A tyrosine on an exposed β-strand, with a second tyrosine two positions before it, gives this site its most distinctive feature: a pair of aromatic rings that also carry polar hydroxyls. Around them lie aliphatic side chains, small polar ones and a good deal of negative charge. The target is the DUF2283 domain-containing protein from Thermoprotei, possibly one domain of a longer chain, and the binder is a nanobody.

Target sequence: MSDQENKKFNIYDLNNLWIEYDKQNDSLYIYFAPENVEAEESFLIGDDVIVAVKDDSLISITIMNFSKRIGVELC

Starting nanobody sequence: DVQLQESGGGSVQAGGSLTLSCTASGLTNSRYLFGWYRQAPGKERELIATILDPDQINYKDSVQGRFIITRDNTGDNTKSTVTLQMNRLKPEDTAVYYCNTLDVNKKPWTWGQGTRVTVSS

Here is the predicted structure of the unmutated complex.
Amino acid sequence: MSDQENKKFNIYDLNNLWIEYDKQNDSLYIYFAPENVEAEESFLIGDDVIVAVKDDSLISITIMNFSKRIGVELC
Amino acid sequence: DVQLQESGGGSVQAGGSLTLSCTASGLTNSRYLFGWYRQAPGKERELIATILDPDQINYKDSVQGRFIITRDNTGDNTKSTVTLQMNRLKPEDTAVYYCNTLDVNKKPWTWGQGTRVTVSS
């Protein structure tokens, strides 16, 4: 193939949506899959966001430096 | 459980070089983000370099072109060494340097204890 196709990521499983804030590491974890689902591809977006994908579906997003990103001091 | 051990810190004159190492053990077949952070006296900890898989590397602008992060997976798959080669060091690079890692799917982060780097004028 001479051209690459753009990919769209579906949400892996909205019934497994959960969100956790890790205060020690100032990281927000957003999951669309059980923890035992392993990524086939992972992408570091800029220097502080990780997107994990399996079967062309988004399984998680990790946002580092979360409090600075949203402009909030978290105690 | 993942464990990290940093080494290689010390004192060096401005313009010099140091190499930091982060030896990881207890790795699984998962994907790991490794990062180097630093915290200068009176400053917040800042992320300066990351490596996710050998070809996804980012640097903070202040170290771009001077620092090189690499990861070596030779040997068994439960261990890895992540290296930060620091060149053309400046007094502003004086800090405690930390490595960390995140299992992309299974958190939590694991942090090393830190290694001190001092760059003299």

Numbering simply counts along each chain as shown, so the nanobody positions are not those of an antibody scheme. The tyrosines are Y29 and Y31 of the target. Nearby are the target's acidic E38, E40, E41 and D47, its greasy L44, I50 and M64, and its small polar S27, S60 and T62. Every structure and every binding effect described here is computed; nothing has been measured. Each trial alters the best design so far, called the template, and is compared with it.

Trial 1 makes two replacements in the nanobody, R31L in CDR1 and N58H in CDR2. The starting design has no reliable predicted placement on the target, so what R31 and N58 touch is unknown. Together the replacements are predicted to be strongly advantageous, and both are carried into the template. L31 now lies against the target's A39, E40 and E41, while H58 rests on G46 and D47. A leucine can bury its greasy side chain against A39 and the carbon portions of the glutamates, which may help, but the pair was tried together and neither replacement can claim the credit.

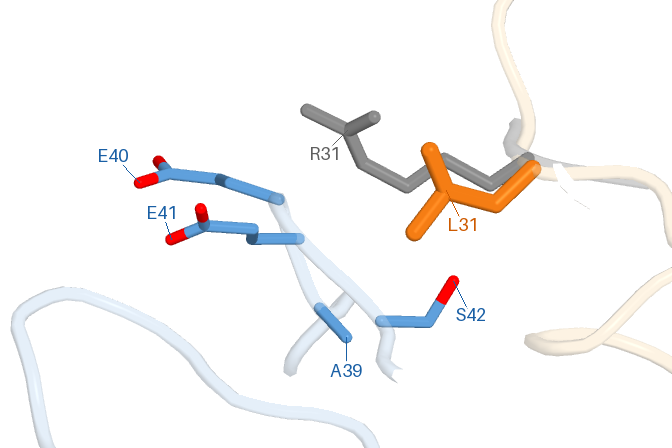
R31L in close-up, with the old side chain gray, the new one orange and the target's A39, E40, E41 and S42 blue. Each close-up shows one of several predicted models, with close polar atoms joined by dashes; some don't hold up in repeat predictions, and the text doesn't count them.

Trial 2 is D53Y, in CDR2. D53 has no lasting contact with the target. The replacement is computed to be neutral, and the template stays as it was. Y53 finds no lasting contact either, so a large aromatic ring in place of a small acid changes little, probably because the position faces away from the interface.

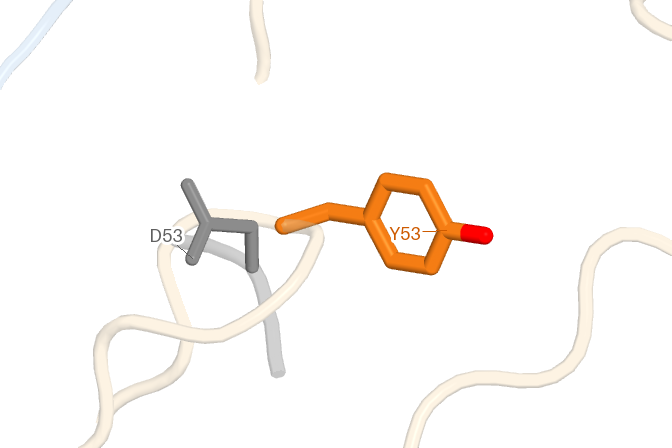
D53Y in close-up, with no target residue near enough to be drawn.

Trial 3 pairs K106R with K107R, neighbours in CDR3. K106 only grazes the target's E38, whereas K107 lies along Y29 and Y31. By the model, the double mutant is less likely to bind, and the template is kept. Yet the new contacts look richer: R106 forms a salt bridge with E38, and R107 keeps both tyrosines and adds a hydrogen bond to Y31. The contacts do not explain the loss, nor does this trial say which arginine is responsible.

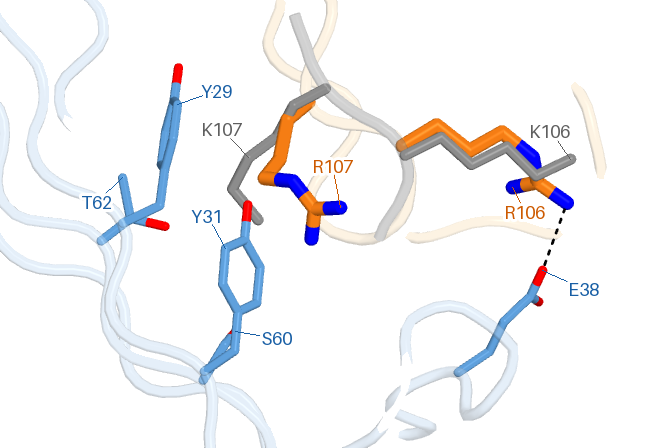
K107R and K106R in close-up, with the target's Y29, Y31, E38, S60 and T62.

Trial 4 joins L52I in CDR2 to K107R. L52 sits against the target's S42, F43 and L44, and K107 again covers Y29 and Y31. This combination is expected to reduce affinity, so neither replacement is kept. I52 holds the same neighbours as L52, and R107 gains a salt bridge with E20 and a hydrogen bond to Y31. Elsewhere, the nanobody's V104 loses its contact with I50. That lost greasy contact may contribute, but the two replacements cannot be separated.

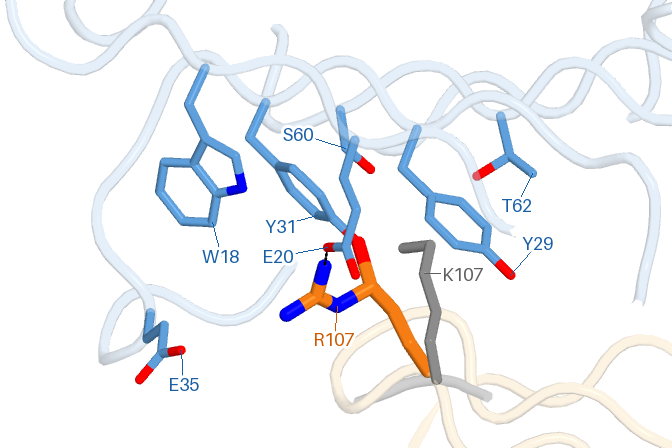
K107R in close-up, with the target's W18, E20, Y29, Y31, E35, S60 and T62.

Trial 5 tests K106R alone, where the lysine makes only slight contact with the target's E38. The change is predicted to be tolerated without gain, and the template is unchanged. R106 does form a salt bridge with E38. Since lysine already supplies the same positive charge, the exchange may add little.

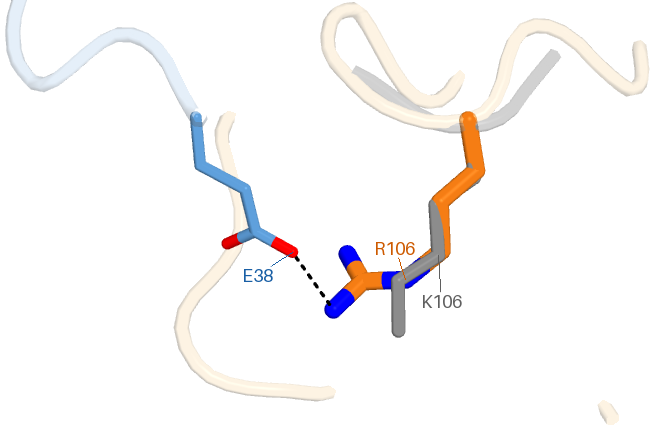
K106R in close-up, with the target's E38.

Trial 6 is L33P, in CDR1. L33 sits in a greasy patch made by the target's L44, I50 and M64. The replacement is predicted to be severely damaging, and L33 stays. With P33 the model no longer finds a dependable placement, so there are no new contacts to read. Proline is smaller than leucine and restricts the backbone, and either property could cost the patch its filling.

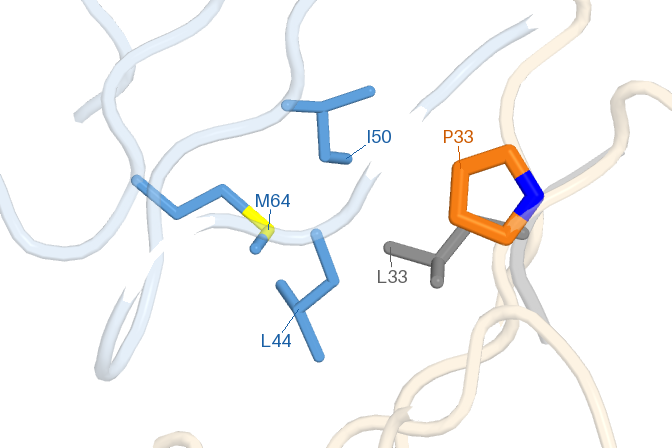
L33P in close-up, with the target's L44, I50 and M64.

Trial 7 is N105Y, in CDR3. N105 nestles against the target's E38 and A39, and its side chain hydrogen-bonds to the backbone of A39. The tyrosine is computed to be highly unfavorable, and N105 is retained. The predicted placement is lost. A likely reason is size: tyrosine is far bulkier than asparagine and may not fit where N105 makes its close contacts.

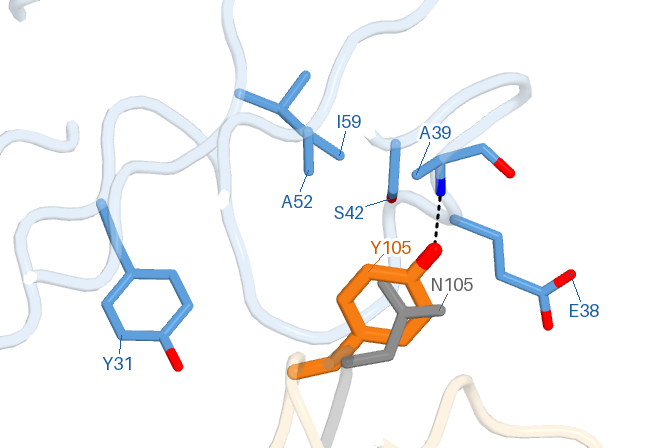
N105Y in close-up, with the target's Y31, E38, A39, S42, A52 and I59.

Trial 8 is W109H, also in CDR3. W109 lies against the target's N25 and M64 and hydrogen-bonds to S27 and Y29. Histidine here is expected to reduce affinity, and the template keeps its tryptophan. H109 still touches N25 and M64 and still bonds to S27, but the bond to Y29 is gone. The nanobody's L102 picks up contacts with Y29 and T62, apparently without making good the loss. Histidine's smaller, more polar ring probably covers less greasy surface.

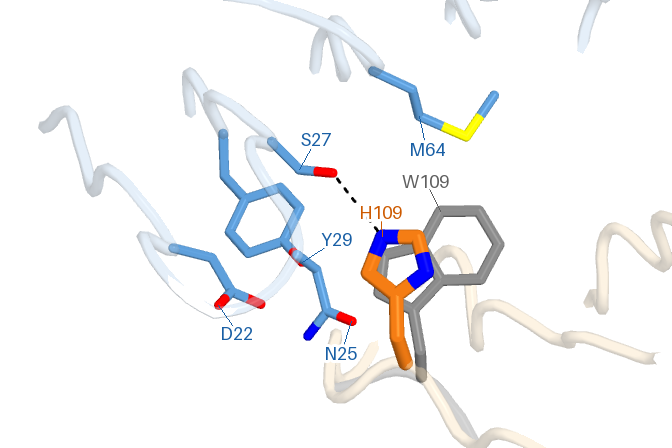
W109H in close-up, with the target's D22, N25, S27, Y29 and M64.

Trial 9 returns to the lysine over the tyrosines with K107P. K107 touches the target's Y29 and Y31. By the model, the proline version is about as likely to bind as the template, which does not change. P107 still rests on both tyrosines, while H58 loses G46 and V104 loses I50. Proline's compact, nonpolar ring can sit against an aromatic one, which may be why the position accepts it.

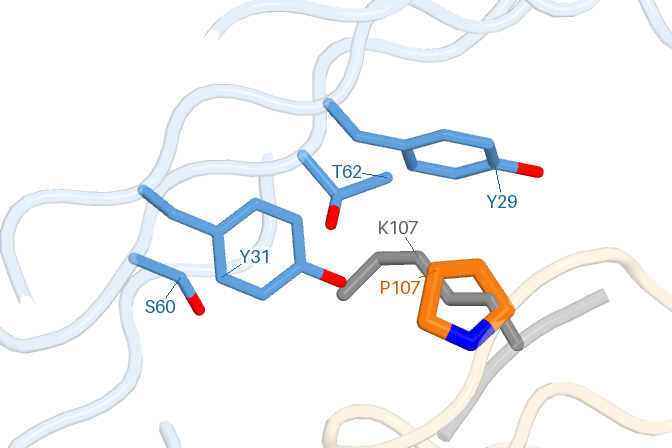
K107P in close-up, with the target's Y29, Y31, S60 and T62.

Trial 10 is N105G, at the asparagine that touches the target's E38 and A39 and bonds to the backbone of A39. Glycine is predicted to be severely damaging, and N105 remains. Again no dependable placement survives. Glycine has no side chain with which to make that hydrogen bond, so this trial and N105Y together suggest that the position needs both a modest size and a polar group.

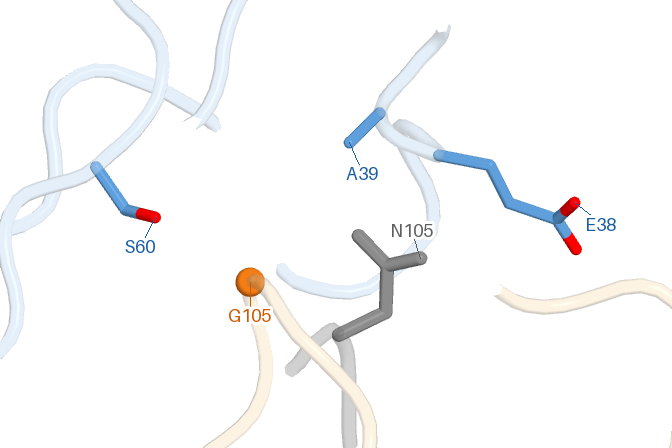
N105G in close-up, with the target's E38, A39 and S60.

Trial 11 is K107W, with the lysine's contacts on the target's Y29 and Y31 as before. It is computed to be unfavorable, and K107 stays. W107 covers both tyrosines and reaches W18 as well, so extra aromatic contact is evidently not enough. The tryptophan gives up the lysine's charge, but so does the tolerated proline; its bulk is a more likely problem.

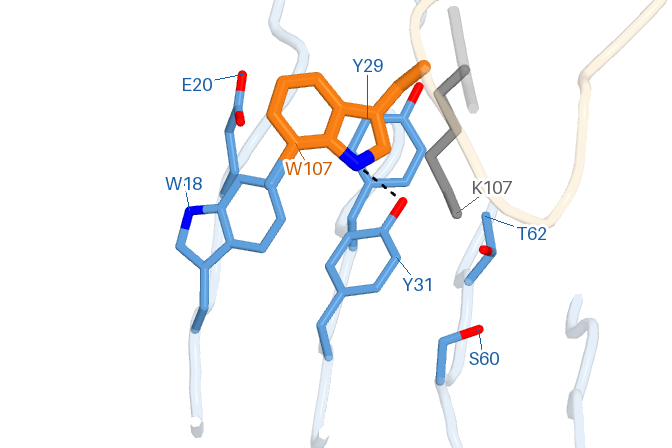
K107W in close-up, with the target's W18, E20, Y29, Y31, S60 and T62.

Trial 12 is K107L, once more replacing the lysine that lies on the target's Y29 and Y31. Leucine is predicted to be damaging, and the template is unchanged. L107 touches the same two tyrosines. The contacts do not show why leucine does worse than proline, since both are uncharged and nonpolar.

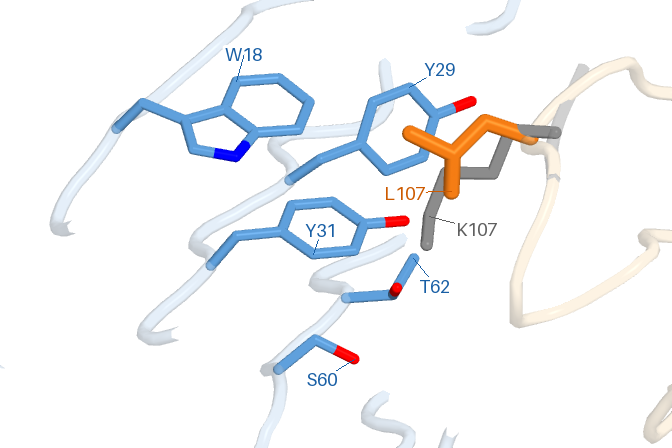
K107L in close-up, with the target's W18, Y29, Y31, S60 and T62.

Trial 13 is H58R, in CDR2, where H58 rests on the target's G46 and D47. It is expected to enhance affinity, a plain gain, and R58 joins the template. Its side chain hydrogen-bonds to the backbone of L44 and G46 and lies against L44 and D47. Arginine is longer than histidine and reliably positive, which plausibly suits a spot beside an acid and exposed backbone.

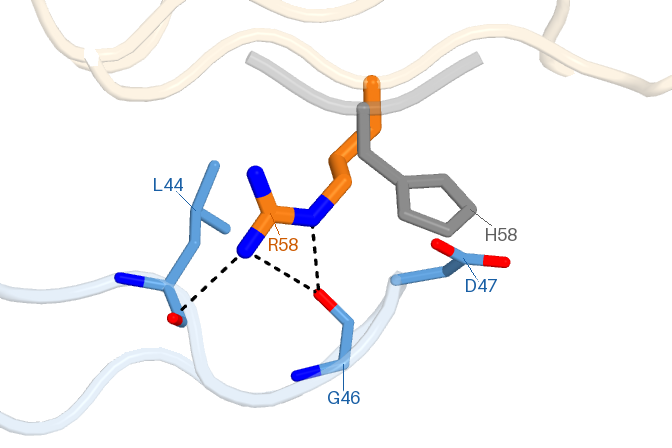
H58R in close-up, with the target's L44, G46 and D47.

Trial 14 combines R58N with N105L. R58 has the contacts just described, and N105 holds the target's E38 and A39, including the backbone bond to A39. The pair is computed to be highly unfavorable, and both original residues stay. The predicted placement disappears. Leucine cannot replace the asparagine's side-chain hydrogen bond, and asparagine lacks arginine's charge and reach, but the trial does not divide the blame.

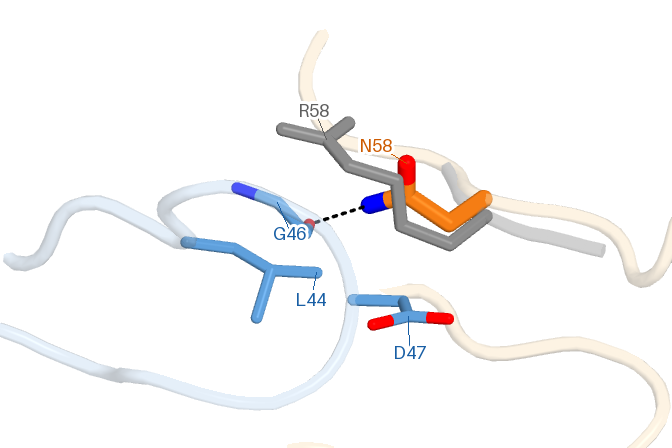
R58N in close-up, with the target's L44, G46 and D47.

Trial 15 is P108V, in CDR3. P108 makes only marginal contact with the target's D22 and Y29. Valine is predicted to be advantageous, and V108 enters the template. It has no lasting contact of its own. Nearby, K107 gains a hydrogen bond to T62, while the nanobody's W111 loses one to N25. The benefit may be indirect, through the neighbouring lysine, but this mixed exchange does not settle it.

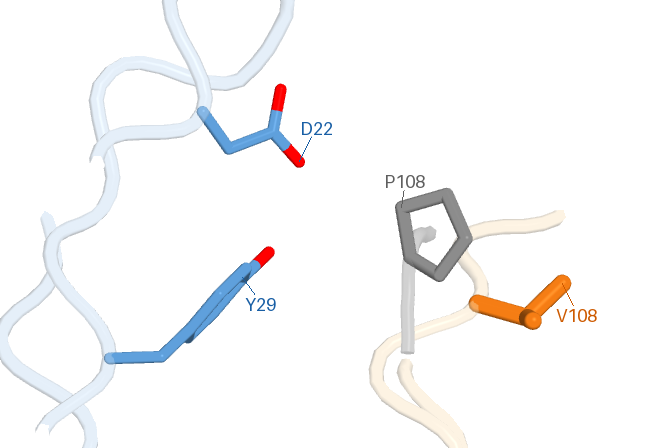
P108V in close-up, with the target's D22 and Y29.

Trial 16 pairs R58N with K107R. In the current template, R58 bonds to the backbone of the target's L44 and G46, touches L44, G46 and D47, and forms a salt bridge with D47. K107 lies on Y29 and Y31 and hydrogen-bonds to S60 and T62. The combination is less likely to bind, by the model, and is not adopted. N58 keeps only D47, through contact and a hydrogen bond. R107 covers W18, Y29 and Y31, bridges to E20 and E35, and bonds to Y31, but gives up S60 and T62. The backbone of N105 also gains a bond to Y31, and K106 a salt bridge with E38. The shorter, uncharged N58 may be the weak point, though the pairing leaves this open.

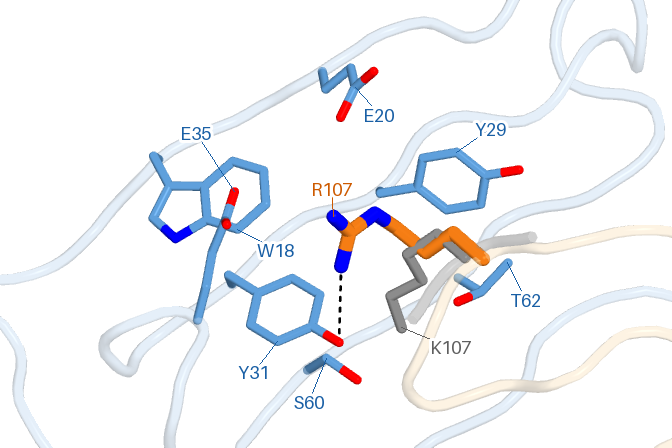
K107R, from its pairing with R58N, in close-up with the target's W18, E20, Y29, Y31, E35, S60 and T62.

Trial 17 joins D53Y to K107R. D53 still lacks a lasting target contact, and K107 has the contacts it had in the previous trial. The pair is predicted to be tolerated, with no clear change, so the template stands. Y53 remains idle. R107 makes the same new contacts as it did beside N58, and K106 again bridges to E38. The arginine's new bonds may simply offset the lost ones to S60 and T62.

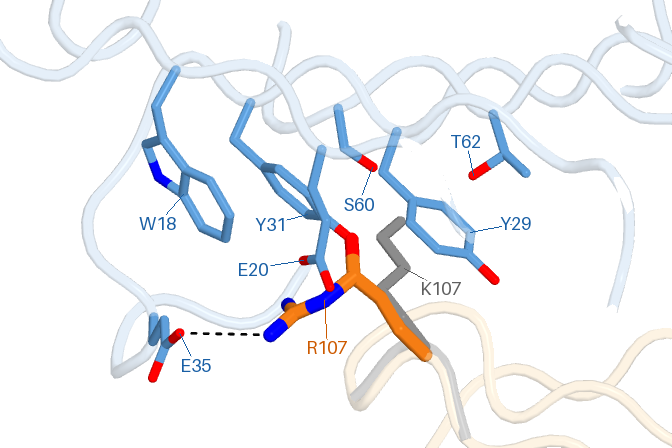
K107R, from its pairing with D53Y, in close-up with the target's W18, E20, Y29, Y31, E35, S60 and T62.

Trial 18 repeats K106R in the current template, where K106 has no lasting target contact. It is computed to be neither favorable nor unfavorable, and K106 is kept. R106 gains a salt bridge with E38, yet as before the added link brings no predicted benefit.

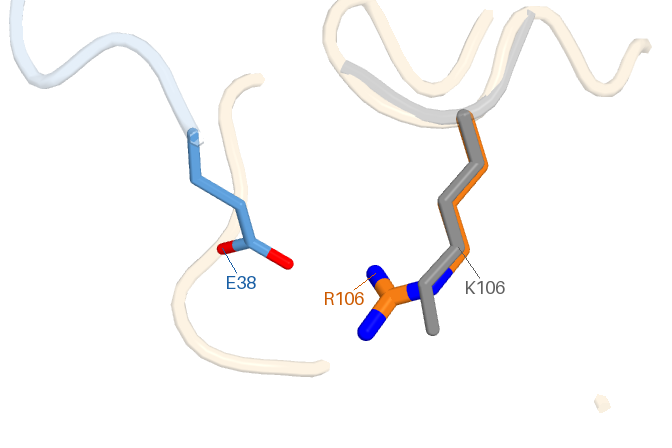
K106R in the later template, in close-up with the target's E38.

The overall best is therefore the template from trial 15, which differs from the start by R31L, N58R and P108V. It is predicted to be far better than the starting design, with a confident modelled interface.

Final nanobody sequence: DVQLQESGGGSVQAGGSLTLSCTASGLTNSLYLFGWYRQAPGKERELIATILDPDQIRYKDSVQGRFIITRDNTGDNTKSTVTLQMNRLKPEDTAVYYCNTLDVNKKVWTWGQGTRVTVSS

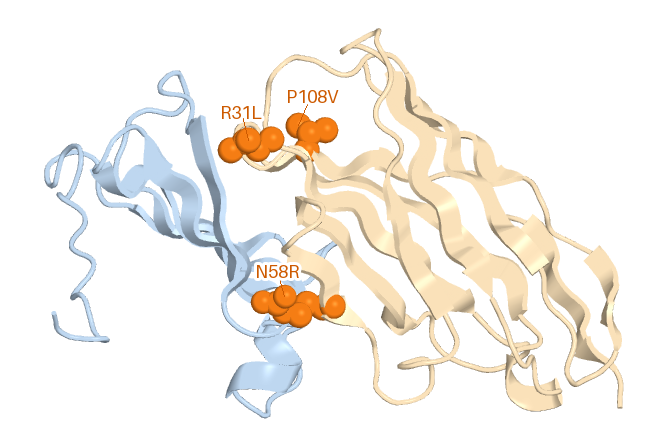
The whole final complex, with the target pale blue, the binder pale orange and the side chains that differ from the start shown as orange spheres.

What the predictions favor for this target is a greasy core with well-placed polar contacts around it. L33 should stay a leucine-like residue filling the patch of L44, I50 and M64; proline there is to be avoided. N105 appears the least replaceable: tyrosine and glycine each fail alone, and leucine fails alongside R58N, so a small side chain able to bond to the backbone of A39 is favored. W109 favors a large aromatic over histidine.

At position 58, facing L44, G46 and D47, a long positive side chain is favored. Arginine improves on histidine, and both trials of asparagine do worse, though each carries a second replacement. L31 suits A39, E40 and E41 in the model, but its share of the first gain is unknown. L52 contacts S42, F43 and L44, and isoleucine there remains unresolved because it was tried only with K107R.

Over Y29 and Y31, lysine is the safest choice at 107. Proline is tolerated, tryptophan and leucine are disfavored, and arginine, never tried alone, gives mixed results. Valine is favored at 108 despite touching nothing steadily. Arginine at 106 and tyrosine at 53 offer no clear gain, a reminder that an added salt bridge or a bigger side chain need not improve predicted binding.